# Reading a minibinder's interface with TTE1452

The target was the UPF0102 protein TTE1452 from Caldanaerobacter subterraneus subsp. tengcongensis: MKKVNKKTVGSVGEKIAAQYLSKKGYKILEKNFKCKIGEIDLIALYKNQIVFVEVKTRTSVNFGLPSEAVDFHKQQKIVKIAQVYIASSNFKQYQPRFDIIEVYLNPEKLTLEKVNHILNAF

The starting design was a helical minibinder of 85 residues: SWRELARRTIRELAREYLAAPPDSPERRRLANRMRNQMYIYGGPSPALARFLRRLAGLSEEQISELIQSGAKREDVERFLRALDE

This is the structural model for those sequences.
């Protein structure tokens, strides 16, 4: 049975999440935005909102669930990065929104099984 | 404007918070969202309370309570009334 490495699975999930948002009318501003504080998987515009997205890619076998403490710490970093991003650009007129997109892939074929878009997750 | 956007955002969240069941995961999530939005609009500096105070017309004590208390129901109700006045 062939194993797919973690970077490839995450990269597939992020691509799917970006396509999902685009089909829903979002304008993707950034993919894998990095700065000194950390990184954000996706940044997009939707109507009068600027949306910061954490993408979680999972297989159907559901190997390990993230703990709430780990999620809270990561989410606090995302909020800090978002403040810097907004301040350094002309997006102050847009309402900030923080979403989670969960992408579920079939572990054998890496085909999309489900997208769960959690708006205003944090 | 930035100030008006902040005021509208926080007002809407406070109203959603009050509508959510007490001691629910939804209410805890709404409190976190309010804190995150206040951080975005006010920044991480000691001026956060001053910024929010000017924006919302709230006293220094009211802003401090919202930031420090994690948005307890009575604090949110007080904040919401202040925004509507």
């Amino acid at each position: 049975m062939k194993k797919v490495n973690k970077k490839t699975v995450g990269s597939v999930g992020e691509k799917i999440a970006a396509q999902y948002l685009s089909k829903k009318g979002y304008k993707i501003l950034e993919k894998n935005f990095k700065c000194k504080i950390g990184e954000i998987d996706l940044i997009a515009l939707y109507k009068n909102q600027i949306v910061f997205v954490e993408v979680k890619t999972r297989t159907s076998v559901n190997f390990g669930l993230p703990s709430e403490a780990v999620d809270f710490h990561k989410q606090q970093k995302i909020v800090k990065i978002a403040q810097v991003y907004i301040a350094s650009s002309n997006f102050k007129q847009y309402q900030p929104r923080f979403d989670i997109i969960e992408v579920y892939l079939n572990p054998e074929k890496l085909t999309l099984e489900k997208v769960n878009h959690i708006l205003n997750a944090f | 404007s930035w100030r008006e956007l902040a005021r509208r955002t926080i007002r809407e969240l406070a109203r959603e918070y009050l509508a959510a069941p007490p001691d629910s995961p939804e209410r805890r999530r709404l409190a976190n969202r309010m804190r995150n939005q206040m951080y975005i609009y006010g920044g991480p500096s000691p001026a956060l309370a001053r910024f929010l105070r000017r924006l919302a017309g709230l006293s220094e004590e009211q802003i401090s309570e919202l930031i420090q208390s994690g948005a307890k129901r009575e604090d949110v109700e007080r904040f919401l009334r202040a925004l509507d006045e």

The site on the target combined a helix running through Val79, Gln83 and Ile86, a strand carrying Gln95, Pro96 and Phe98, and a terminal loop with Asn120 and Phe122. The binder laid its second helix across this surface, with its first helix alongside. Every structure and effect described here was predicted by computer rather than measured. Each mutant was made by substituting binder residues in the best design so far, and was then compared with that design.

## The second helix and its surroundings

The first mutant changed asparagine 36 to phenylalanine and tyrosine 41 to histidine, and it came out far behind in the prediction. Asn36 had rested against the target's Val79, and Tyr41 against its Pro96. The mutant could not be placed reliably on the target, so it was unclear whether the added bulk at 36, the smaller ring at 41 or both were responsible.

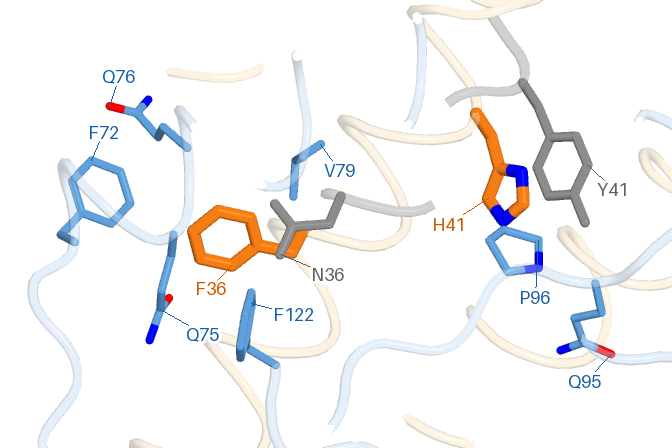
Asparagine 36 to phenylalanine and tyrosine 41 to histidine, with old side chains gray, new ones orange, and target residues including Val79 and Pro96 blue. Each close-up shows one of several predicted models, with close polar atoms joined by dashes; a bond that most other predictions lack is treated as absent in the text.

Changing arginine 33 to glutamine was predicted to be harmless, though no improvement. Like arginine, glutamine lay against the target's Asn120 and Phe122, and it hydrogen-bonded to the backbone of that asparagine. A positive charge therefore seemed dispensable here. As with every tie, the substitution was not carried forward.

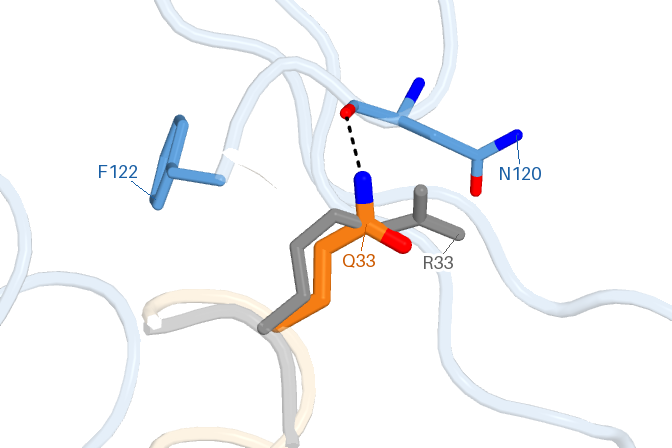
Arginine 33 to glutamine, beside the target's Asn120 and Phe122.

Substituting methionine 38 to arginine was expected to reduce affinity. Met38 had no consistent contact with the target, yet the mutant's binding position became uncertain. The contacts did not explain this, although the methionine may have supported the binder's own fold in a way that a charged side chain could not.

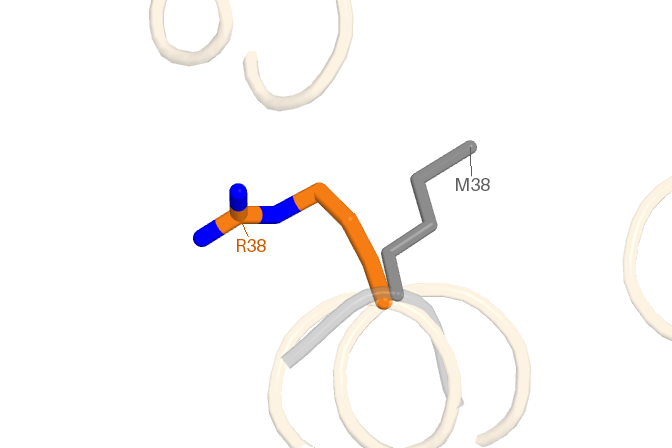
Methionine 38 to arginine, with no target residue near enough to draw.

Leucine 52 to arginine, paired with arginine 78 to alanine, left the prediction about level. Neither position, one in a binder loop and the other in its fifth helix, engaged the target steadily before or after, which probably explained the lack of effect.

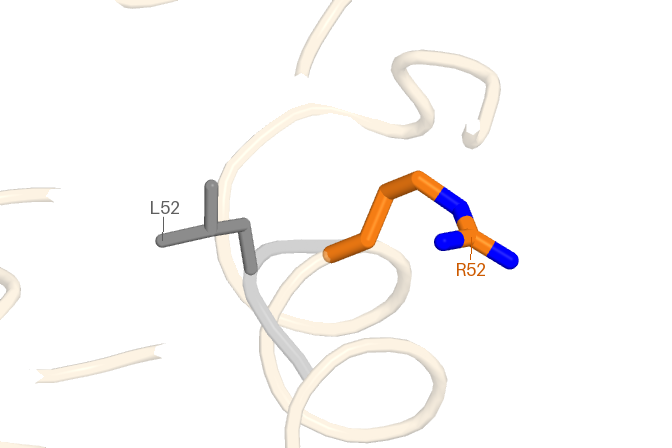
Leucine 52 to arginine, with no target residue within drawing range.

With tyrosine 39 to glutamate and isoleucine 40 to asparagine, the design was expected to be a far weaker binder. Tyr39 had covered the target's Val79, Lys80 and Gln83, while Ile40 reached between helix and strand to the target's Val79, Ala82, Gln83, Pro96 and Phe98. No dependable complex emerged for the mutant. Placing a charge and a small amide on this largely hydrophobic patch probably removed much of the benefit of burying it.

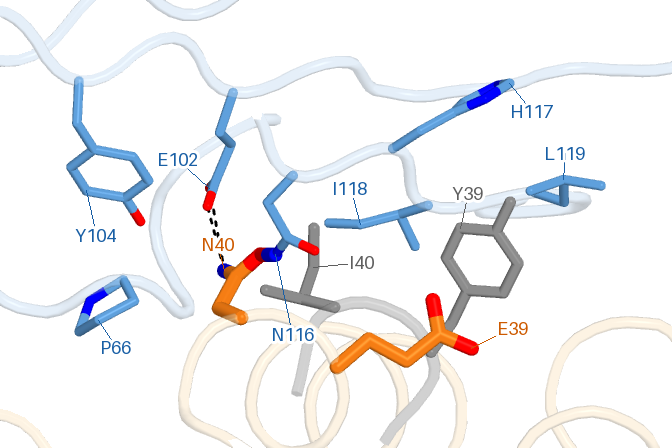
Tyrosine 39 to glutamate and isoleucine 40 to asparagine, with the old binder overlaid on the new pose near the target's Tyr104, His117 and Ile118.

The next mutant combined tryptophan 2 to glutamine, asparagine 36 to tryptophan, glutamine 37 to tryptophan and glycine 42 to tyrosine. It fell far behind in the prediction and had no trustworthy placement. Trp2 had touched the target's Ile86 and Lys92, Asn36 had met its Val79, and Gln37 had hydrogen-bonded to its Pro96 backbone, while Gly42 had no regular partner. Three new aromatic side chains may have crowded the second helix, but no single substitution could be blamed.

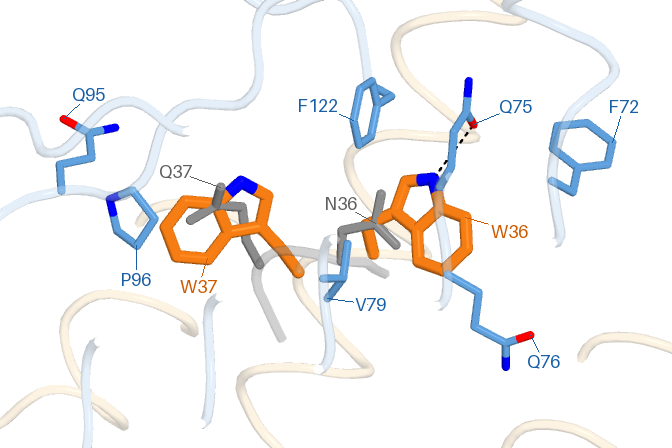
Asparagine 36 to tryptophan and glutamine 37 to tryptophan, with target residues including Val79, Gln95 and Pro96.

## The end of the second helix and the binder's loops

Another mutant combined serine 1 to aspartate, proline 44 to leucine, leucine 52 to arginine and leucine 55 to tyrosine. It came out ahead in the prediction and became the best design so far, with all four substitutions carried forward. Pro44 had only grazed the target's Gln83, whereas Leu44 lay against its Ile86, Ala87 and Lys92. Arg52 just brushed the target's Gln83, and positions 1 and 55 made no lasting contact. Elsewhere, the binder's Asn32 gained a hydrogen bond to the target's Gln75, and its Trp2 lost touch with the target's Ile86. Leucine's hydrophobic reach and its liking for helices offered a plausible explanation, though that substitution was not tested alone.

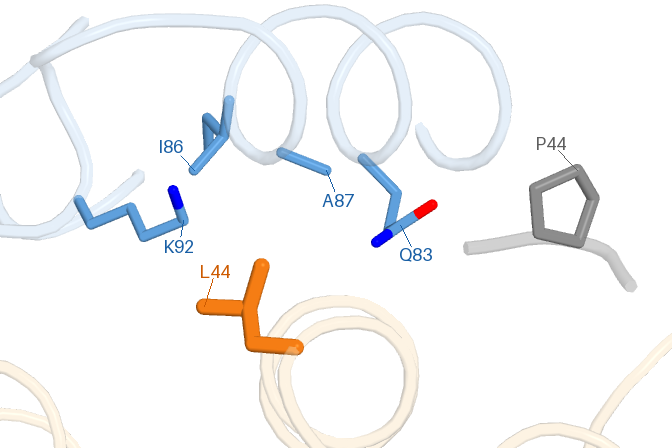
Proline 44 to leucine, with the old binder overlaid on the new pose beside the target's Gln83, Ile86, Ala87 and Lys92.

Returning aspartate 1 to serine while changing alanine 71 to glycine made no real difference to the prediction. Ser1 skimmed the target's Gln93, and position 71, in the fourth helix, stayed out of the interface. The binder's Arg35 picked up contacts with the target's Phe72 and Gln76 without evident benefit. The tie suggested that Asp1 had contributed little to the preceding gain.

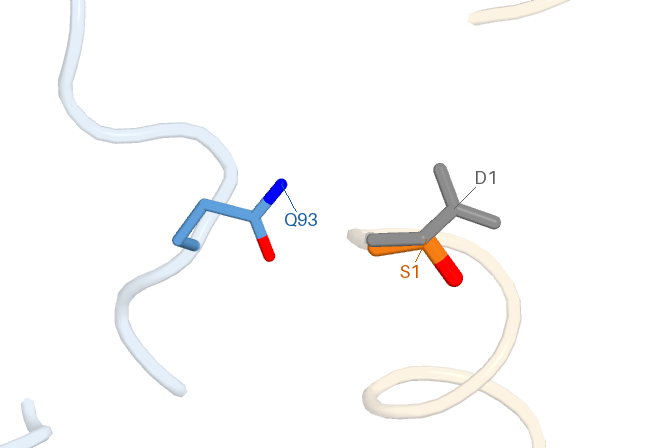
Aspartate 1 to serine, near the target's Gln93.

Tyrosine 41 to tryptophan and leucine 58 to serine were together predicted to be harmless. The larger ring met the target's Pro96 as tyrosine had, and Ser58, in a loop, made a backbone hydrogen bond to the target's Gln76. Either ring can offer proline a flat face, which may be why the exchange mattered so little.

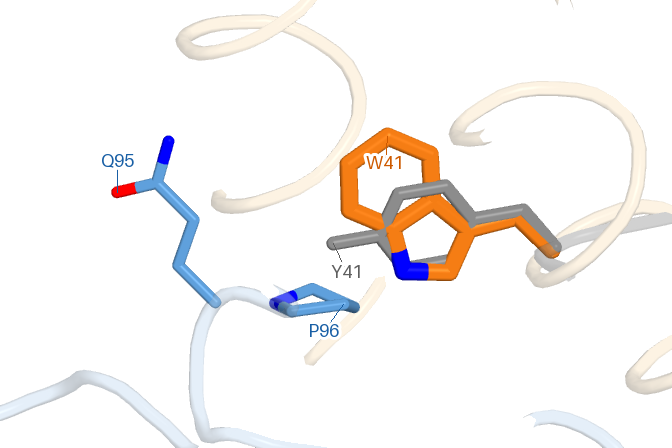
Tyrosine 41 to tryptophan, beside the target's Gln95 and Pro96.

On its own, leucine 44 to phenylalanine was expected to enhance affinity slightly, and this mutant became the best design so far. Phe44 kept contact with the target's Ile86 and Lys92, though not its Ala87, and the binder's Tyr41 lost contact with the target's Pro96. The small gain may have reflected fit, with a broad ring covering the isoleucine and the lysine's hydrocarbon stem a little better.

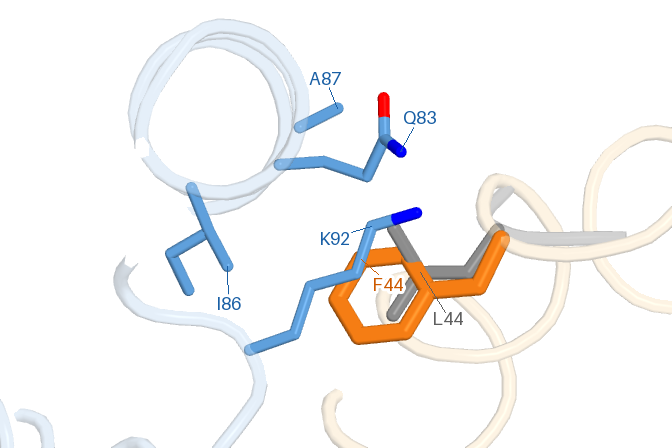
Leucine 44 to phenylalanine, among the target's Gln83, Ile86, Ala87 and Lys92.

## Across the target's helix and strand

Asparagine 32 to aspartate, arginine 33 to alanine, leucine 58 to asparagine and glutamate 60 to valine were jointly predicted to be harmful. Asp32 hydrogen-bonded to the target's Gln75 and leaned on its Phe122, but the short Ala33 no longer reached the target's Asn120. Position 58 lost a backbone hydrogen bond to the target's Gln76, and position 60 let go of its Phe72. The binder's Tyr39 and Ile40 also lost some packing. These scattered losses may have outweighed the new contacts.

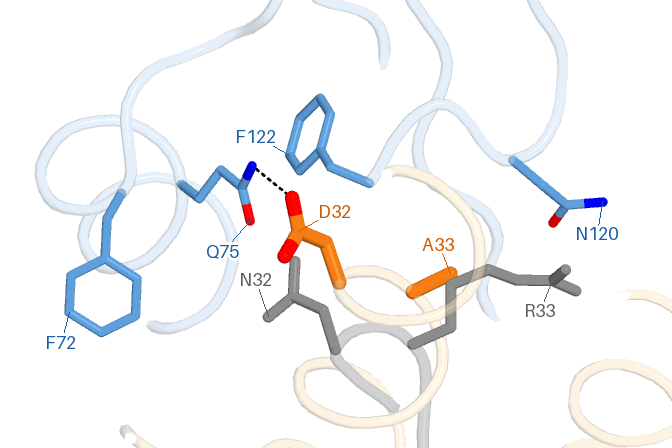
Asparagine 32 to aspartate and arginine 33 to alanine, with the target's Phe72, Gln75, Asn120 and Phe122.

Changing isoleucine 40 to tryptophan left the expected affinity about the same. Trp40 retained the target's Gln83, Pro96 and Phe98, gave up its Val79, and reached its Phe52, Ala82 and Ile86. Meanwhile, the binder's first helix lost contacts with the target's Lys92, Gln93 and Tyr94. The pocket apparently had room for a much larger hydrophobic residue, but filling it may have cost contact elsewhere. Ile40 stayed.

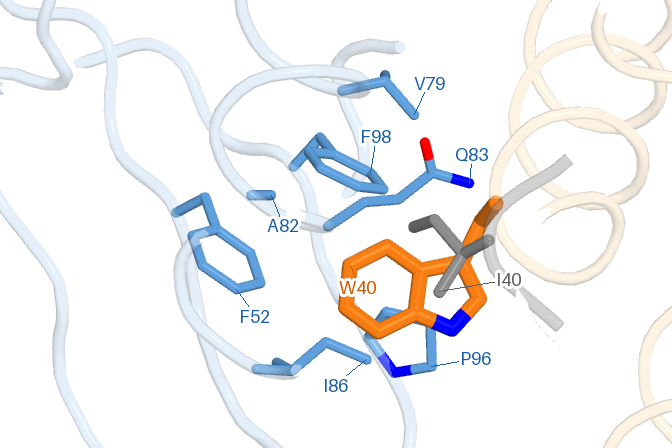
Isoleucine 40 to tryptophan, among target residues including Phe52, Val79, Ile86, Pro96 and Phe98.

Tyrosine 39 to glutamine probably came out behind in the prediction, though the result was not clear-cut. Glutamine still touched the target's Val79 and added a hydrogen bond to its Gln76, but no longer covered its Lys80 and Gln83. A flat ring lying on those long side chains may have been worth more than a hydrogen bond competing with water.

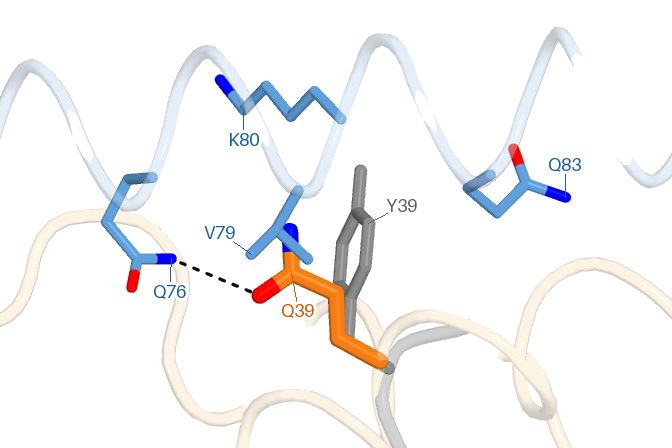
Tyrosine 39 to glutamine, beside the target's Gln76, Val79, Lys80 and Gln83.

A mutant carrying glutamine 37 to alanine, isoleucine 40 to leucine, glycine 43 to proline and phenylalanine 44 to glycine was expected to be a much weaker binder. Its position on the target was unresolved. Alanine could not supply Gln37's hydrogen bond to the target's Pro96 backbone, and glycine had no side chain to offer its Ile86 and Lys92. Proline and glycine could also have disturbed the end of the helix, so little could be concluded about Leu40 itself.

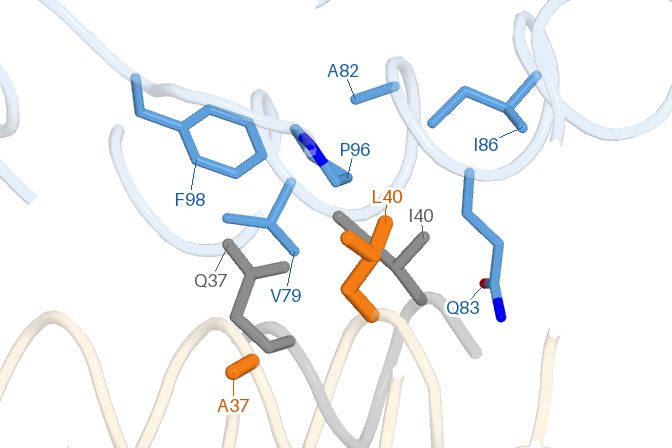
Glutamine 37 to alanine and isoleucine 40 to leucine, with target residues including Val79, Gln83, Pro96 and Phe98.

The single substitution of isoleucine 40 to lysine was predicted to be very harmful. Where isoleucine had nestled among the target's Val79, Gln83, Pro96 and Phe98, lysine left no convincing arrangement of the two proteins. Since tryptophan had been tolerated, size was an unlikely cause. The cost of burying a charge in a hydrophobic pocket fitted better, and agreed with the earlier mutant containing polar Asn40.

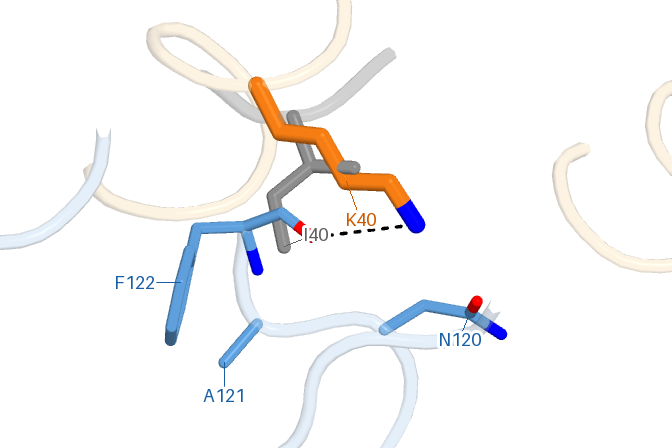
Isoleucine 40 to lysine, with the old binder overlaid on the new pose near the target's Asn120, Ala121 and Phe122.

Glutamine 37 to tyrosine finished roughly even in the prediction. Tyrosine preserved both the packing against the target's Pro96 and the hydrogen bond to its backbone, and added contact with the target's Gln95. Position 37 thus seemed able to take a ring, at least one that maintained this bond.

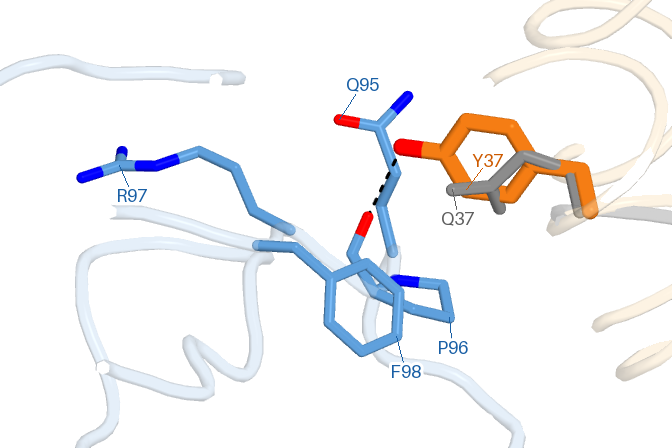
Glutamine 37 to tyrosine, along the target's Gln95, Pro96, Arg97 and Phe98.

## The edges of the site

Leucine 5 to alanine, together with aspartate 75 to asparagine, was expected to enhance affinity, and both were carried into the best design so far. Leu5, in the first helix, had touched the target's Gln93, Tyr94 and Gln95, of which alanine kept only Gln93. Binder position 75, in the fifth helix, had no stable target contact in either form. The contacts did not account for the gain. A smaller residue may have let the first helix settle, or removing a negative charge may have helped, but the two were never separated.

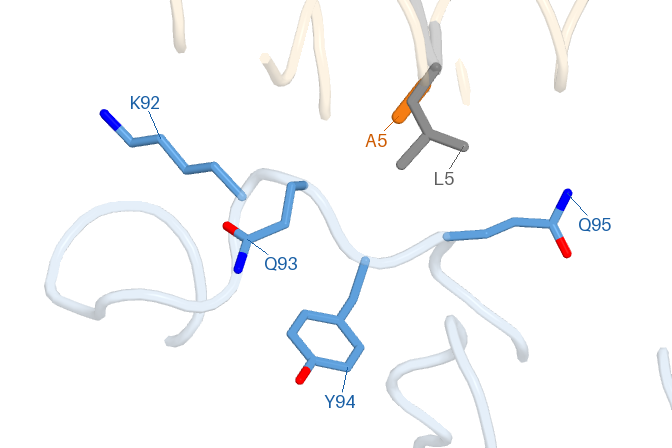
Leucine 5 to alanine, beside the target's Lys92, Gln93, Tyr94 and Gln95.

Asparagine 32 to leucine was predicted to be neutral. It traded a hydrogen bond with the target's Gln75 for hydrophobic contact with its Phe122. With both polar and aromatic neighbors available, this position seemed to accept either chemistry.

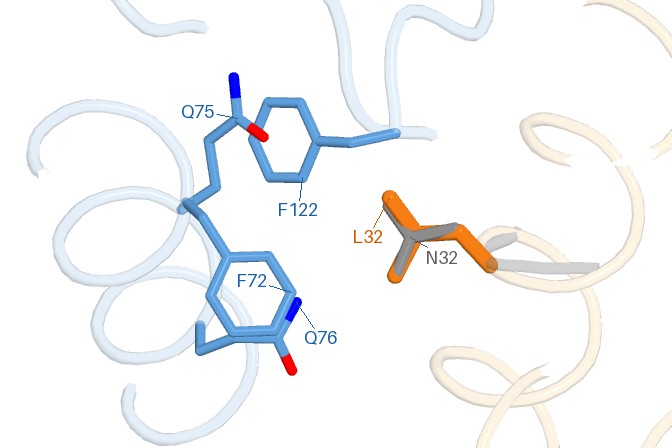
Asparagine 32 to leucine, with the target's Phe72, Gln75, Gln76 and Phe122.

Changing glutamate 12 to tyrosine and asparagine 32 to isoleucine also left the expected affinity essentially unchanged. Glu12 had only just reached the target's Gln95, and neither new side chain held a steady contact. Giving up the hydrogen bond to the target's Gln75 again carried no apparent penalty, suggesting that it was optional.

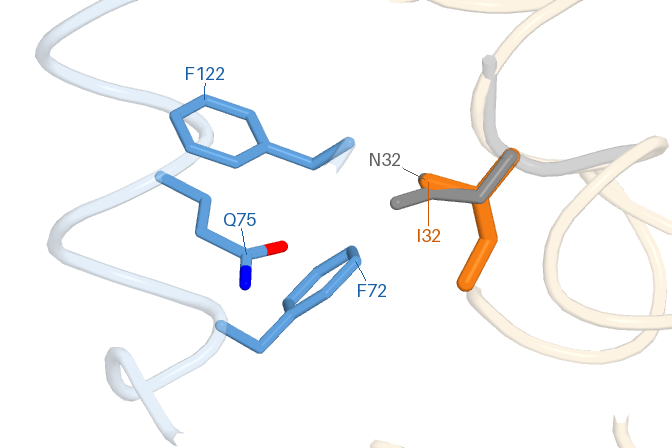
Asparagine 32 to isoleucine, near the target's Phe72, Gln75 and Phe122.

## The whole interface

The best design overall was the mutant that introduced Ala5 and Asn75: DWREAARRTIRELAREYLAAPPDSPERRRLANRMRNQMYIYGGFSPALARFRRRYAGLSEEQISELIQSGAKRENVERFLRALDE

It came out far ahead of the starting design in the prediction, with a confidently modelled interface. It differed from the start by serine 1 to aspartate, leucine 5 to alanine, proline 44 to phenylalanine, leucine 52 to arginine, leucine 55 to tyrosine and aspartate 75 to asparagine. In this complex, Phe44 lay against the target's Ile86, Ala87 and Lys92, and Tyr55 against its Gln76. The binder's Arg54 sat near the target's Lys80, a possible repulsion that went untested.

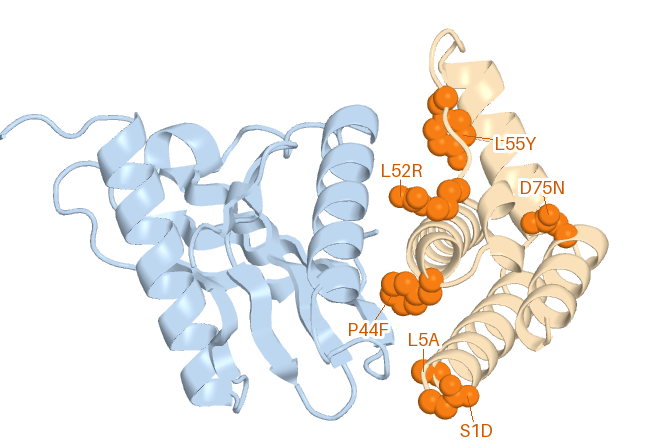
The final complex, with the target pale blue, the binder pale orange, and side chains that differ from the start as orange spheres.

Against this target, the predictions favored a helix presenting a hydrophobic center with polar contacts beside it. Binder position 40 called for a nonpolar side chain, isoleucine or tryptophan, in the pocket by the target's Pro96 and Phe98. Tyrosine was probably preferable to glutamine at 39, over the target's Val79 and Lys80, and phenylalanine slightly preferable to leucine at 44, by its Ile86 and Lys92. Hydrogen-bonding residues suited the flanks: glutamine or tyrosine at 37 for the target's Pro96 backbone, and arginine or glutamine at 33 for its Asn120. Position 32 was permissive, while Ala5 and Asn75 were favored as a pair.

The predictions argued most directly against lysine at binder position 40 and arginine in place of Met38. Large aromatics at 36, and proline at 43 with glycine at 44, also deserved caution, although they appeared only alongside other substitutions. Extra contacts alone did not reliably raise the predicted affinity.